# Side-chain swaps in a nanobody against a family I36 peptidase inhibitor

The target was a family I36 peptidase inhibitor from Nonomuraea, possibly a single domain of the protein. The site lay mostly on loops, with smaller contributions from strands and a helix.

Target sequence: MFGIRASLLALTLALTLAGPAGAADGFGRCPDGHLCLFRDFEGNGTIAWFRAGAPNLEPFGVKDARSAWNRTGRSYCLYASPGYVVHNATVPPGHKENLNPEIAYNSVRAC

Starting binder, a 125-residue nanobody: QVQLVESGGGSVQAGGSLRLSCAASGSVSSLYVMGWFRQAPGKEREGVAALFVGSRKTYYANSVKGRFTVSLDNAKNTVYLQMNSLKPEDTALYYCAAILEPGPYYSGDDEPIYWGQGTQVTVSA

Predicted complex (target, then binder):
Amino acid sequence: MFGIRASLLALTLALTLAGPAGAADGFGRCPDGHLCLFRDFEGNGTIAWFRAGAPNLEPFGVKDARSAWNRTGRSYCLYASPGYVVHNATVPPGHKENLNPEIAYNSVRAC
Amino acid sequence: QVQLVESGGGSVQAGGSLRLSCAASGSVSSLYVMGWFRQAPGKEREGVAALFVGSRKTYYANSVKGRFTVSLDNAKNTVYLQMNSLKPEDTALYYCAAILEPGPYYSGDDEPIYWGQGTQVTVSA
């Protein structure tokens, strides 16, 4: 079953026109099957990727991320504080989006 | 495997205080974060306070900041929530949570978060 996601990358990436070809910067750096956070807008800057989450984003360089791409089938919740305190945003399955720059994001987990 | 046992809940009038305890047992050497969540009837479970075991840094929901204090007795692997100036809005089932240190960059399944059974806090006007 999980090999299907890798084997069917082209099918699951119907919404990602510049997937492997755009990997130098931007959203295309996000591996399939992961929630990606990017320090800057439009998938730019430092990237970190997660399957379960992280109770502190600072060590990964994506504290107060400015964009996200959820390449999983689960929702991910972003929190203002480390330790999953103060839920500020939800990134639904498949969503690629810029995040609100006036809001803190310091932890993330599947929810 | 981590087991968490909460105690210290009860009923109190507004303005009162309670102290919750959460004793952790099992594979406690990997504890990374200990925290408190609460769930009021009809609401989603929300994070209230978190403590990072190594750094002792603490974080609080805005609604409890200045009134609640989370602390750790590392020798007993027990986290506490001191709740002062309680309000009826604090009425909820309070859960202890533990997060183990994650492996390298999430190459496996879901990061384990362990929950206690919950202890009821009721604050009457």

Both chains are numbered sequentially. All structures and changes in binding were computed, not measured. Each step was made on the best design so far, called the parent.

At the start, the binder's Y32 and V33 (CDR1), F52 (CDR2) and I99 (CDR3) surrounded target P55. Binder F37, I99 and I113 met target Y84, while A50, F52 and Y59 covered the target's S81–G83 stretch.

## Step 1: D110→N

Relative to the parent, D110→N left the predicted association about the same and was not kept. The CDR3 aspartate had grazed target R51 and A52. The neutral amide lay against G53 and A54 and hydrogen-bonded to the G53 backbone, with no evident benefit.

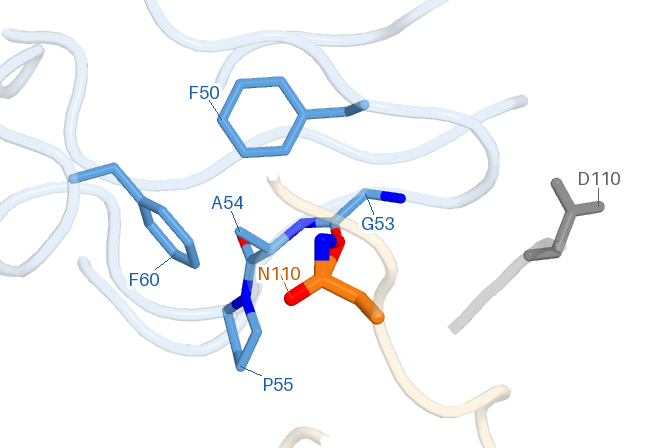
D110→N beside target F50, G53, A54, P55 and F60, with the old side chain gray, the new one orange and target residues blue. Only one of the repeated predictions is pictured each time, with dashes for its possible hydrogen bonds; some don't hold up in repeat predictions, and the text doesn't count them.

## Step 2: E111→L

According to the model, E111→L sharply decreased binding, leaving no reliable pose, and was dropped. This CDR3 glutamate had only brushed target A52–P55 and Y84. Such light contacts did not explain the loss, though the carboxylate may have supported the loop's shape.

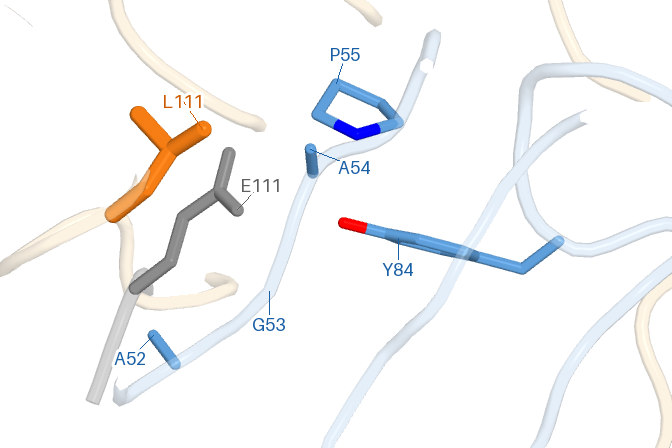
E111→L with target A52–P55 and Y84.

## Step 3: Y32→G

Y32→G greatly worsened predicted affinity and was discarded. The CDR1 tyrosine had rested on target P55, and the glycine variant could not be placed with confidence. Tyrosine may have been needed both to cover the proline and to organize its own loop.

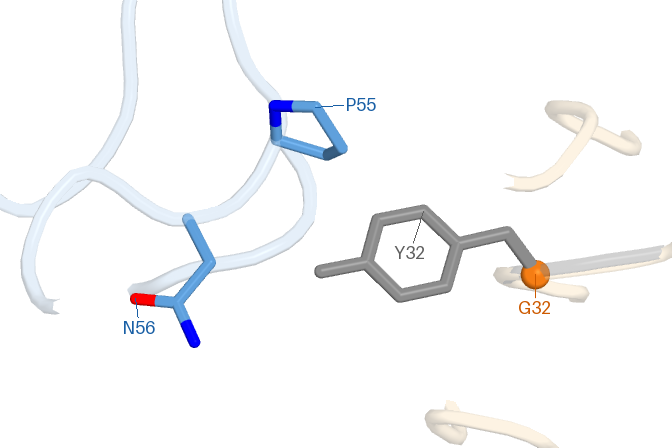
Y32→G overlaid on the parent's pose, with target P55 and N56.

## Step 4: I113→N

The I113→N variant was predicted to engage the target far less strongly than the parent, which was retained. The CDR3 isoleucine had packed against target Y84, whereas asparagine gave no dependable complex. The aromatic ring probably needed a closely fitting nonpolar partner.

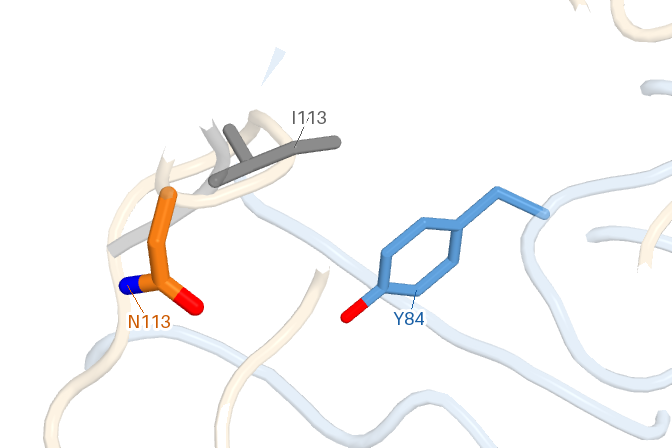
I113→N overlaid on the parent's pose, with target Y84.

## Step 5: S55→D + Y105→R + D110→N

Together, S55→D + Y105→R + D110→N raised predicted affinity, and this variant became the parent. Binder positions 55 (CDR2) and 105 (CDR3) had no persistent target contact before or after, and position 110 lost its faint touch on target R51 and A52. The contacts therefore did not explain the gain. D110→N alone had been neutral, suggesting a role for the other swaps or for the combination.

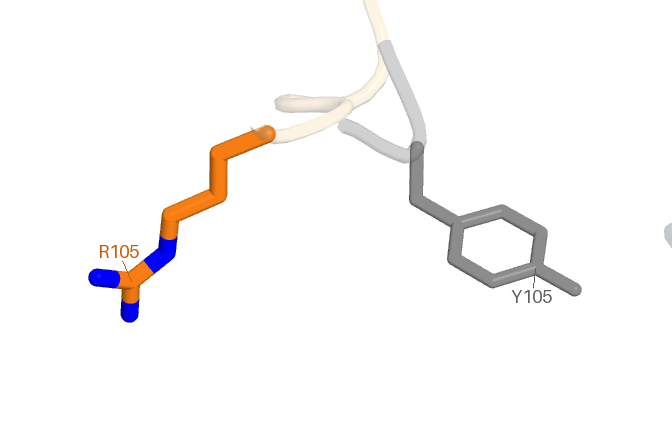
Y105→R, with no target residue close enough to be drawn.

## Step 6: Y32→L + I99→L + N110→D

Y32→L + I99→L + N110→D likely disfavored complex formation severely and was rejected. Binder Y32 and I99 had both touched target P55, I99 also reached Y84, and N110 had no stable contact. No credible pose remained. Leucine preserved nonpolar character but changed shape at both positions, although no single swap could be blamed.

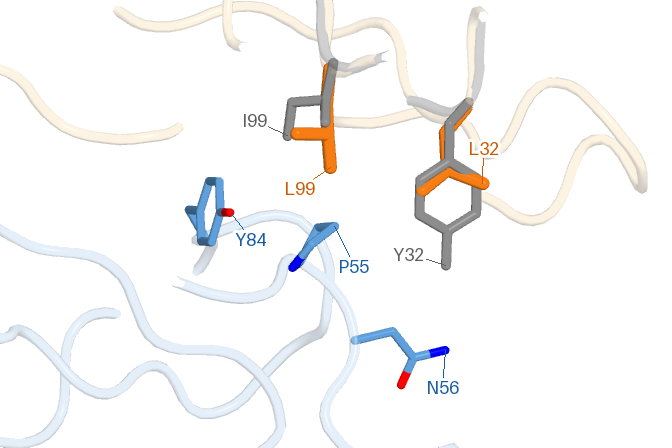
I99→L and Y32→L overlaid on the parent's pose, with target P55, N56 and Y84.

## Step 7: Y32→F

Relative to the parent, Y32→F greatly weakened the predicted association and was not kept. Phenylalanine retained the ring that had met target P55, yet the binding pose became uncertain. This implicated the hydroxyl, perhaps in shaping the binder, since no hydrogen bond from it to the target had been seen.

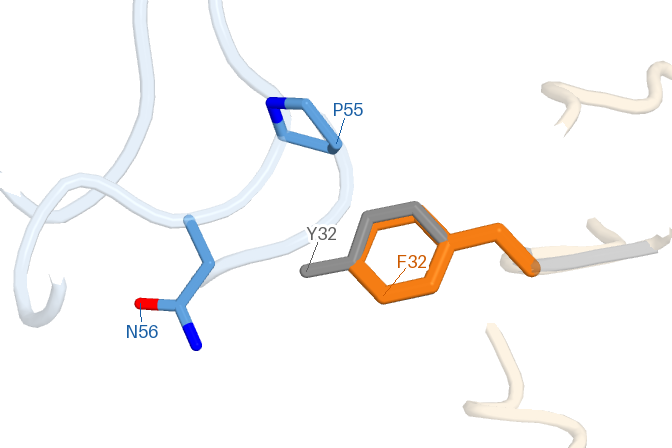
Y32→F overlaid on the parent's pose, with target P55 and N56.

## Step 8: I113→F

In the model, I113→F decreased binding steeply and was dropped. Replacing the isoleucine against target Y84 with a larger, flat ring left no trustworthy pose. Taken with the asparagine result, this suggested that shape mattered here as well as hydrophobicity.

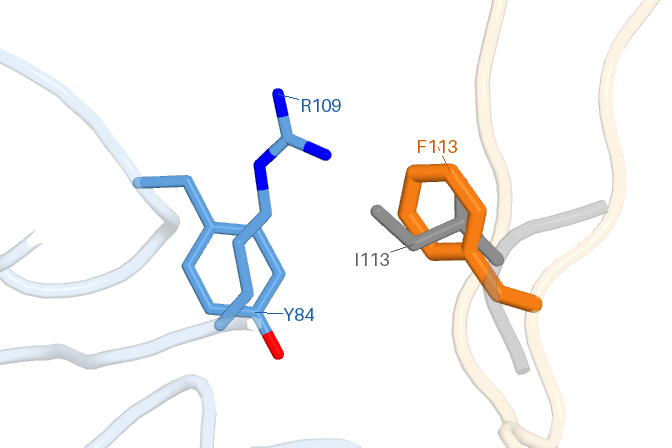
I113→F overlaid on the parent's pose, with target Y84 and R109.

## Step 9: Y32→M + N110→I + I113→Q

With Y32→M + N110→I + I113→Q, predicted affinity was much worse, and the parent stood. The variant could not be positioned reliably. It had replaced the binder's partners for target P55 (Y32) and Y84 (I113), both already sensitive to single swaps, so it revealed little about the non-contacting position 110.

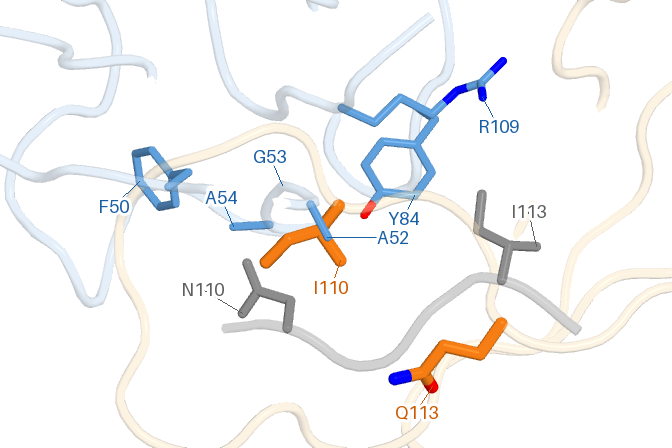
N110→I and I113→Q overlaid on the parent's pose, with target F50, A52–A54, Y84 and R109.

## Step 10: A50→I + F52→N + Y59→E

The A50→I + F52→N + Y59→E variant engaged the target far more weakly in the prediction and was discarded. In CDR2, A50 had met target G83, F52 had spanned P55, N56, P82 and G83, and Y59 had covered S81 and P82. No convincing complex formed. Added bulk against the glycine and loss of two rings beside the prolines were both plausible causes.

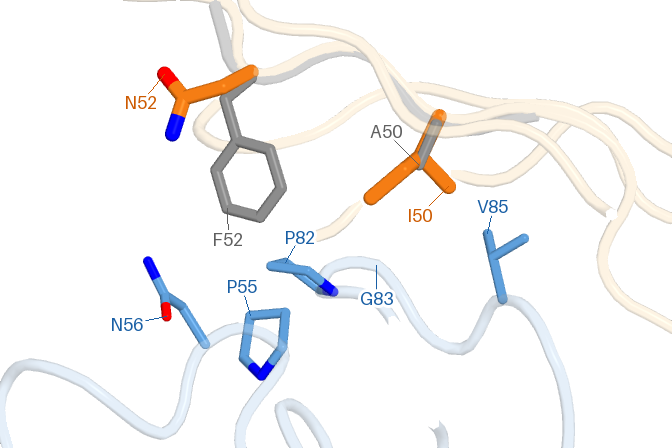
A50→I and F52→N overlaid on the parent's pose, with target P55, N56, P82, G83 and V85.

## Step 11: V33→Y

V33→Y raised predicted affinity substantially and was carried forward. The CDR1 valine had reached only target P55, whereas tyrosine also contacted G83 and Y84, bridging two target loops. Its ring probably filled space that valine had left open. Elsewhere, binder F37 gained a contact with target R109, and binder N110 settled against target F50 and hydrogen-bonded to the R51 backbone.

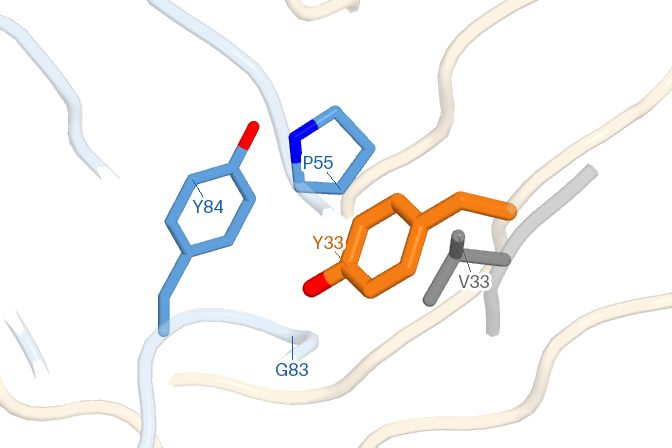
V33→Y with target P55, G83 and Y84.

## Step 12: Y106→N

Y106→N likely left complex formation about unaffected and was not adopted. In the parent, this CDR3 tyrosine only skimmed target F60, and asparagine made no lasting contact. The ring appeared to be dispensable.

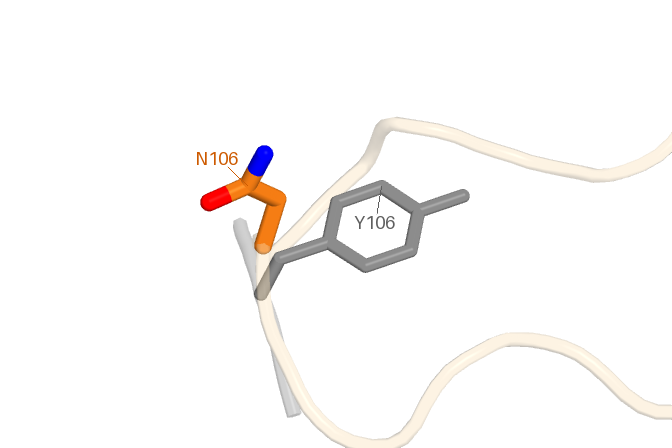
Y106→N, with no target residue close enough to be drawn.

## Step 13: S107→R

Relative to the parent, S107→R scarcely altered the predicted association and was not kept. The CDR3 serine had grazed target W49, while the longer arginine lay along A48 and W49. However, binder N110 lost its packing against target F50 and G53, which may have offset the gain.

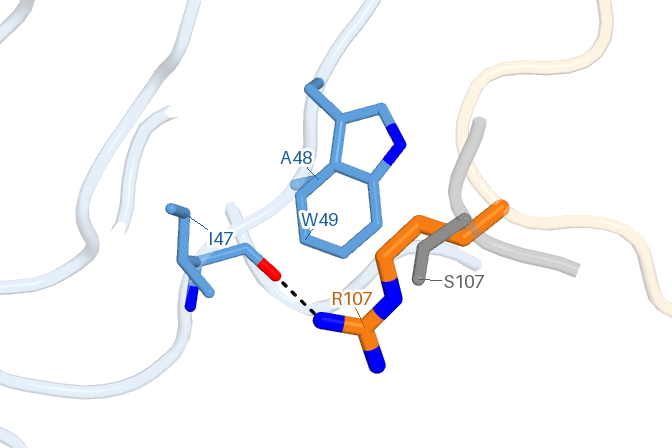
S107→R with target I47, A48 and W49.

## Step 14: I99→V

According to the model, I99→V increased binding, and the variant became the parent. The CDR3 isoleucine had touched target P55 and Y84, and valine kept only P55. A lost contact did not itself explain the improvement. The shorter, still β-branched side chain may have eased crowding now that binder Y33 met the same two residues.

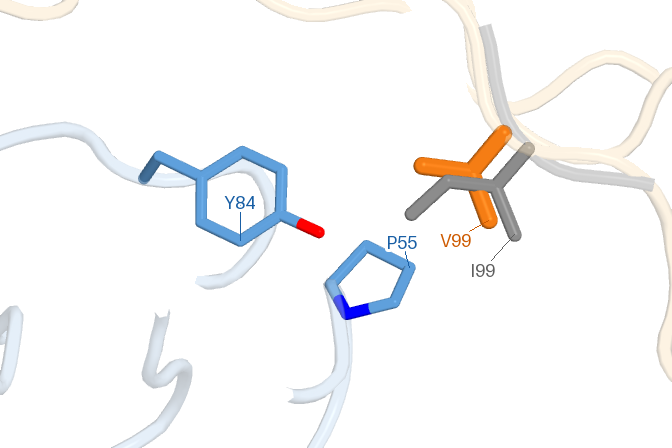
I99→V with target P55 and Y84.

## Step 15: F52→T + Y59→I + N110→I

Predicted affinity fell sharply with F52→T + Y59→I + N110→I, which was rejected. The swaps removed both CDR2 rings from around target P82 and the amide that had bonded to the target R51 backbone. No reliable pose survived. The smaller, branched residues may have covered the target's S81–G83 stretch poorly, but the effects were not separable.

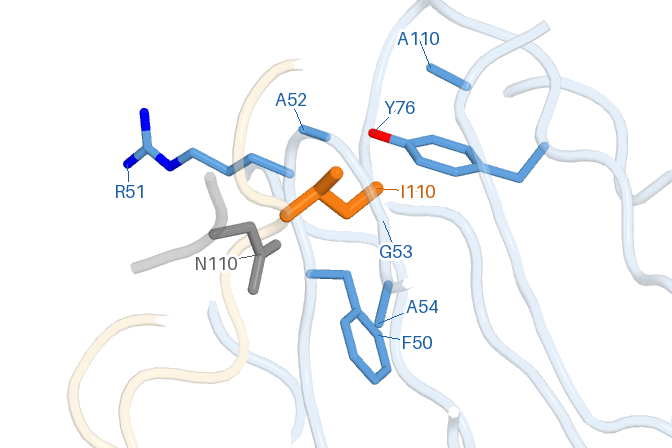
N110→I overlaid on the parent's pose, with target F50–A54, Y76 and A110.

## Step 16: Y32→G + F52→Y + Y59→F

The Y32→G + F52→Y + Y59→F variant was predicted to bind far less strongly than the parent and was dropped. Its placement was uncertain, although both CDR2 partners of target P82 remained aromatic. Y32→G, which removed a partner of target P55, had caused a large loss alone, so the two conservative swaps could not be judged.

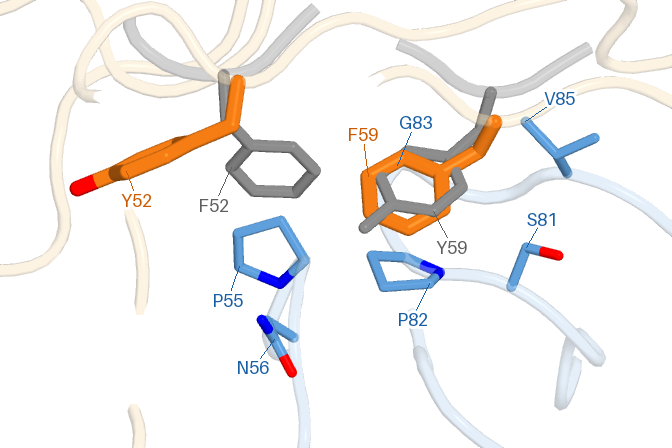
Y59→F and F52→Y with target P55, N56, S81–G83 and V85.

## Step 17: Y32→Q + F52→R + I113→V

Y32→Q + F52→R + I113→V lowered predicted affinity markedly and was discarded. It replaced two rings around target P55 with flexible polar side chains and shortened the isoleucine that met target Y84 and R109. Any of these swaps could have accounted for the absence of a dependable pose.

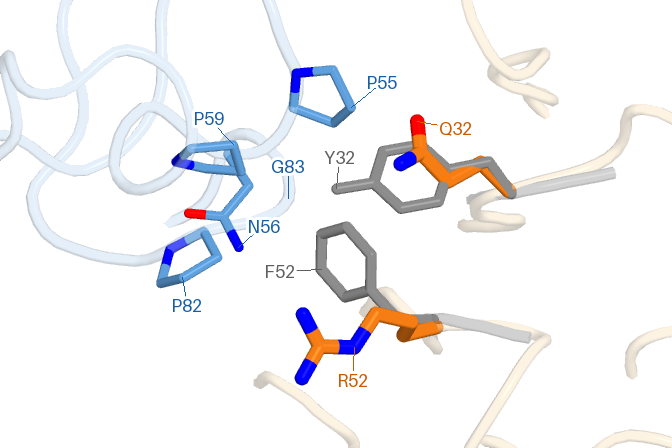
F52→R and Y32→Q overlaid on the parent's pose, with target P55, N56, P59, P82 and G83.

## Step 18: Y33→W + N110→Y + I113→R

Y33→W + N110→Y + I113→R likely disfavored complex formation strongly, and the parent was retained. All three side chains grew: position 33 against target P55, G83 and Y84, position 110 beside F50 and R51, and position 113 against Y84 and R109. No credible complex emerged. Crowding or repulsion between the new arginine and target R109 may have contributed.

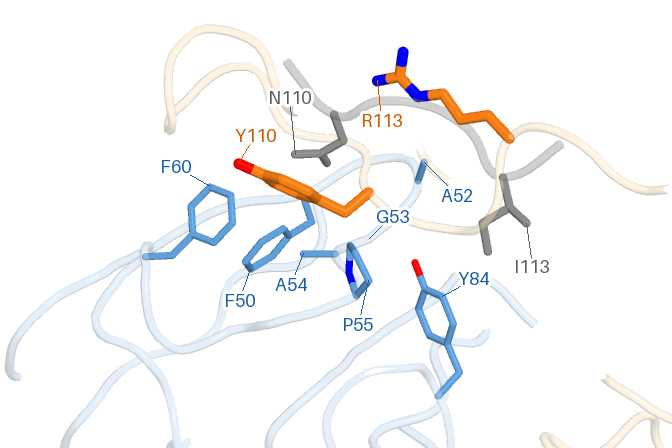
N110→Y and I113→R overlaid on the parent's pose, with target F50, A52–P55, F60 and Y84.

## Step 19: N110→F

Relative to the parent, N110→F left the predicted association essentially unchanged and was not adopted. Asparagine's contact with target F50 and its bond to the R51 backbone gave way to ring packing on A54, P55 and F60. Binder V99 also reached target Y84. The new nonpolar contacts apparently compensated for those lost.

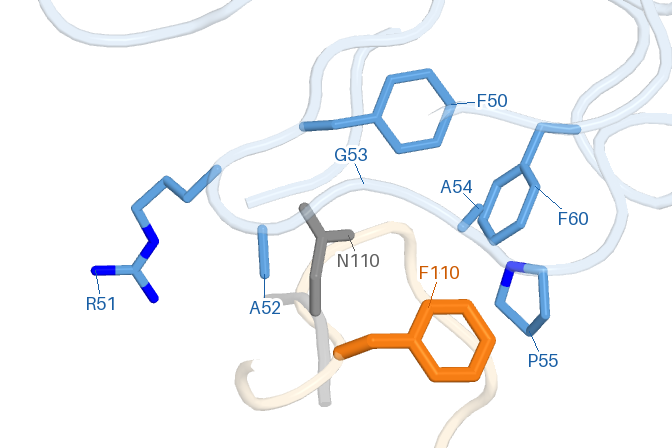
N110→F with target F50–P55 and F60.

## Final design

The best design came from step 14 and carried V33→Y + S55→D + I99→V + Y105→R + D110→N. It was predicted to bind far better than the start, with a confidently modelled interface.

Final sequence: QVQLVESGGGSVQAGGSLRLSCAASGSVSSLYYMGWFRQAPGKEREGVAALFVGDRKTYYANSVKGRFTVSLDNAKNTVYLQMNSLKPEDTALYYCAAVLEPGPRYSGDNEPIYWGQGTQVTVSA

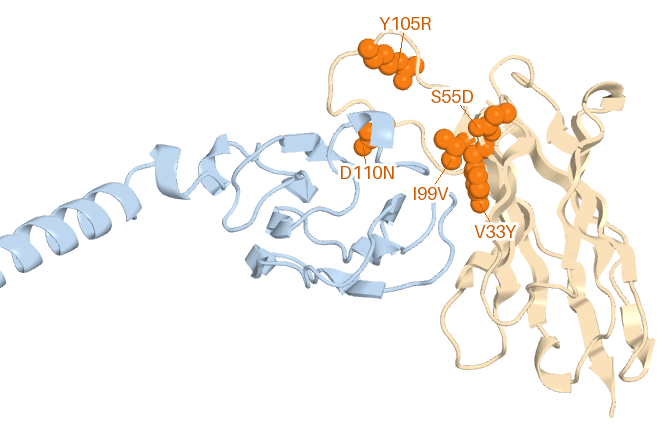
The final complex, with the target pale blue, the binder pale orange and side chains that differ from the start as orange spheres.

## What the target wants from a binder

The predictions favored close aromatic and aliphatic packing around target P55 and P82–Y84. On the binder, that meant tyrosine at 33 to bridge the two loops, tyrosine specifically at 32, and isoleucine at 113 against target Y84 and R109. With Y33 present, valine was preferred to isoleucine at 99. Framework F37 and the CDR2 residues A50, F52 and Y59 completed the surface, although none was tested alone.

Binder positions 106, 107 and 110 tolerated quite different side chains, and extra contacts there brought no predicted gain. D55 and R105 were favored only as part of a combined swap, for reasons the contacts did not reveal.

The predictions argued against removing even the hydroxyl of Y32, placing an amide or a ring at 113, or replacing the lightly contacting E111 with leucine. Every variant that changed two or more of the core packing residues at once also bound far worse in the model.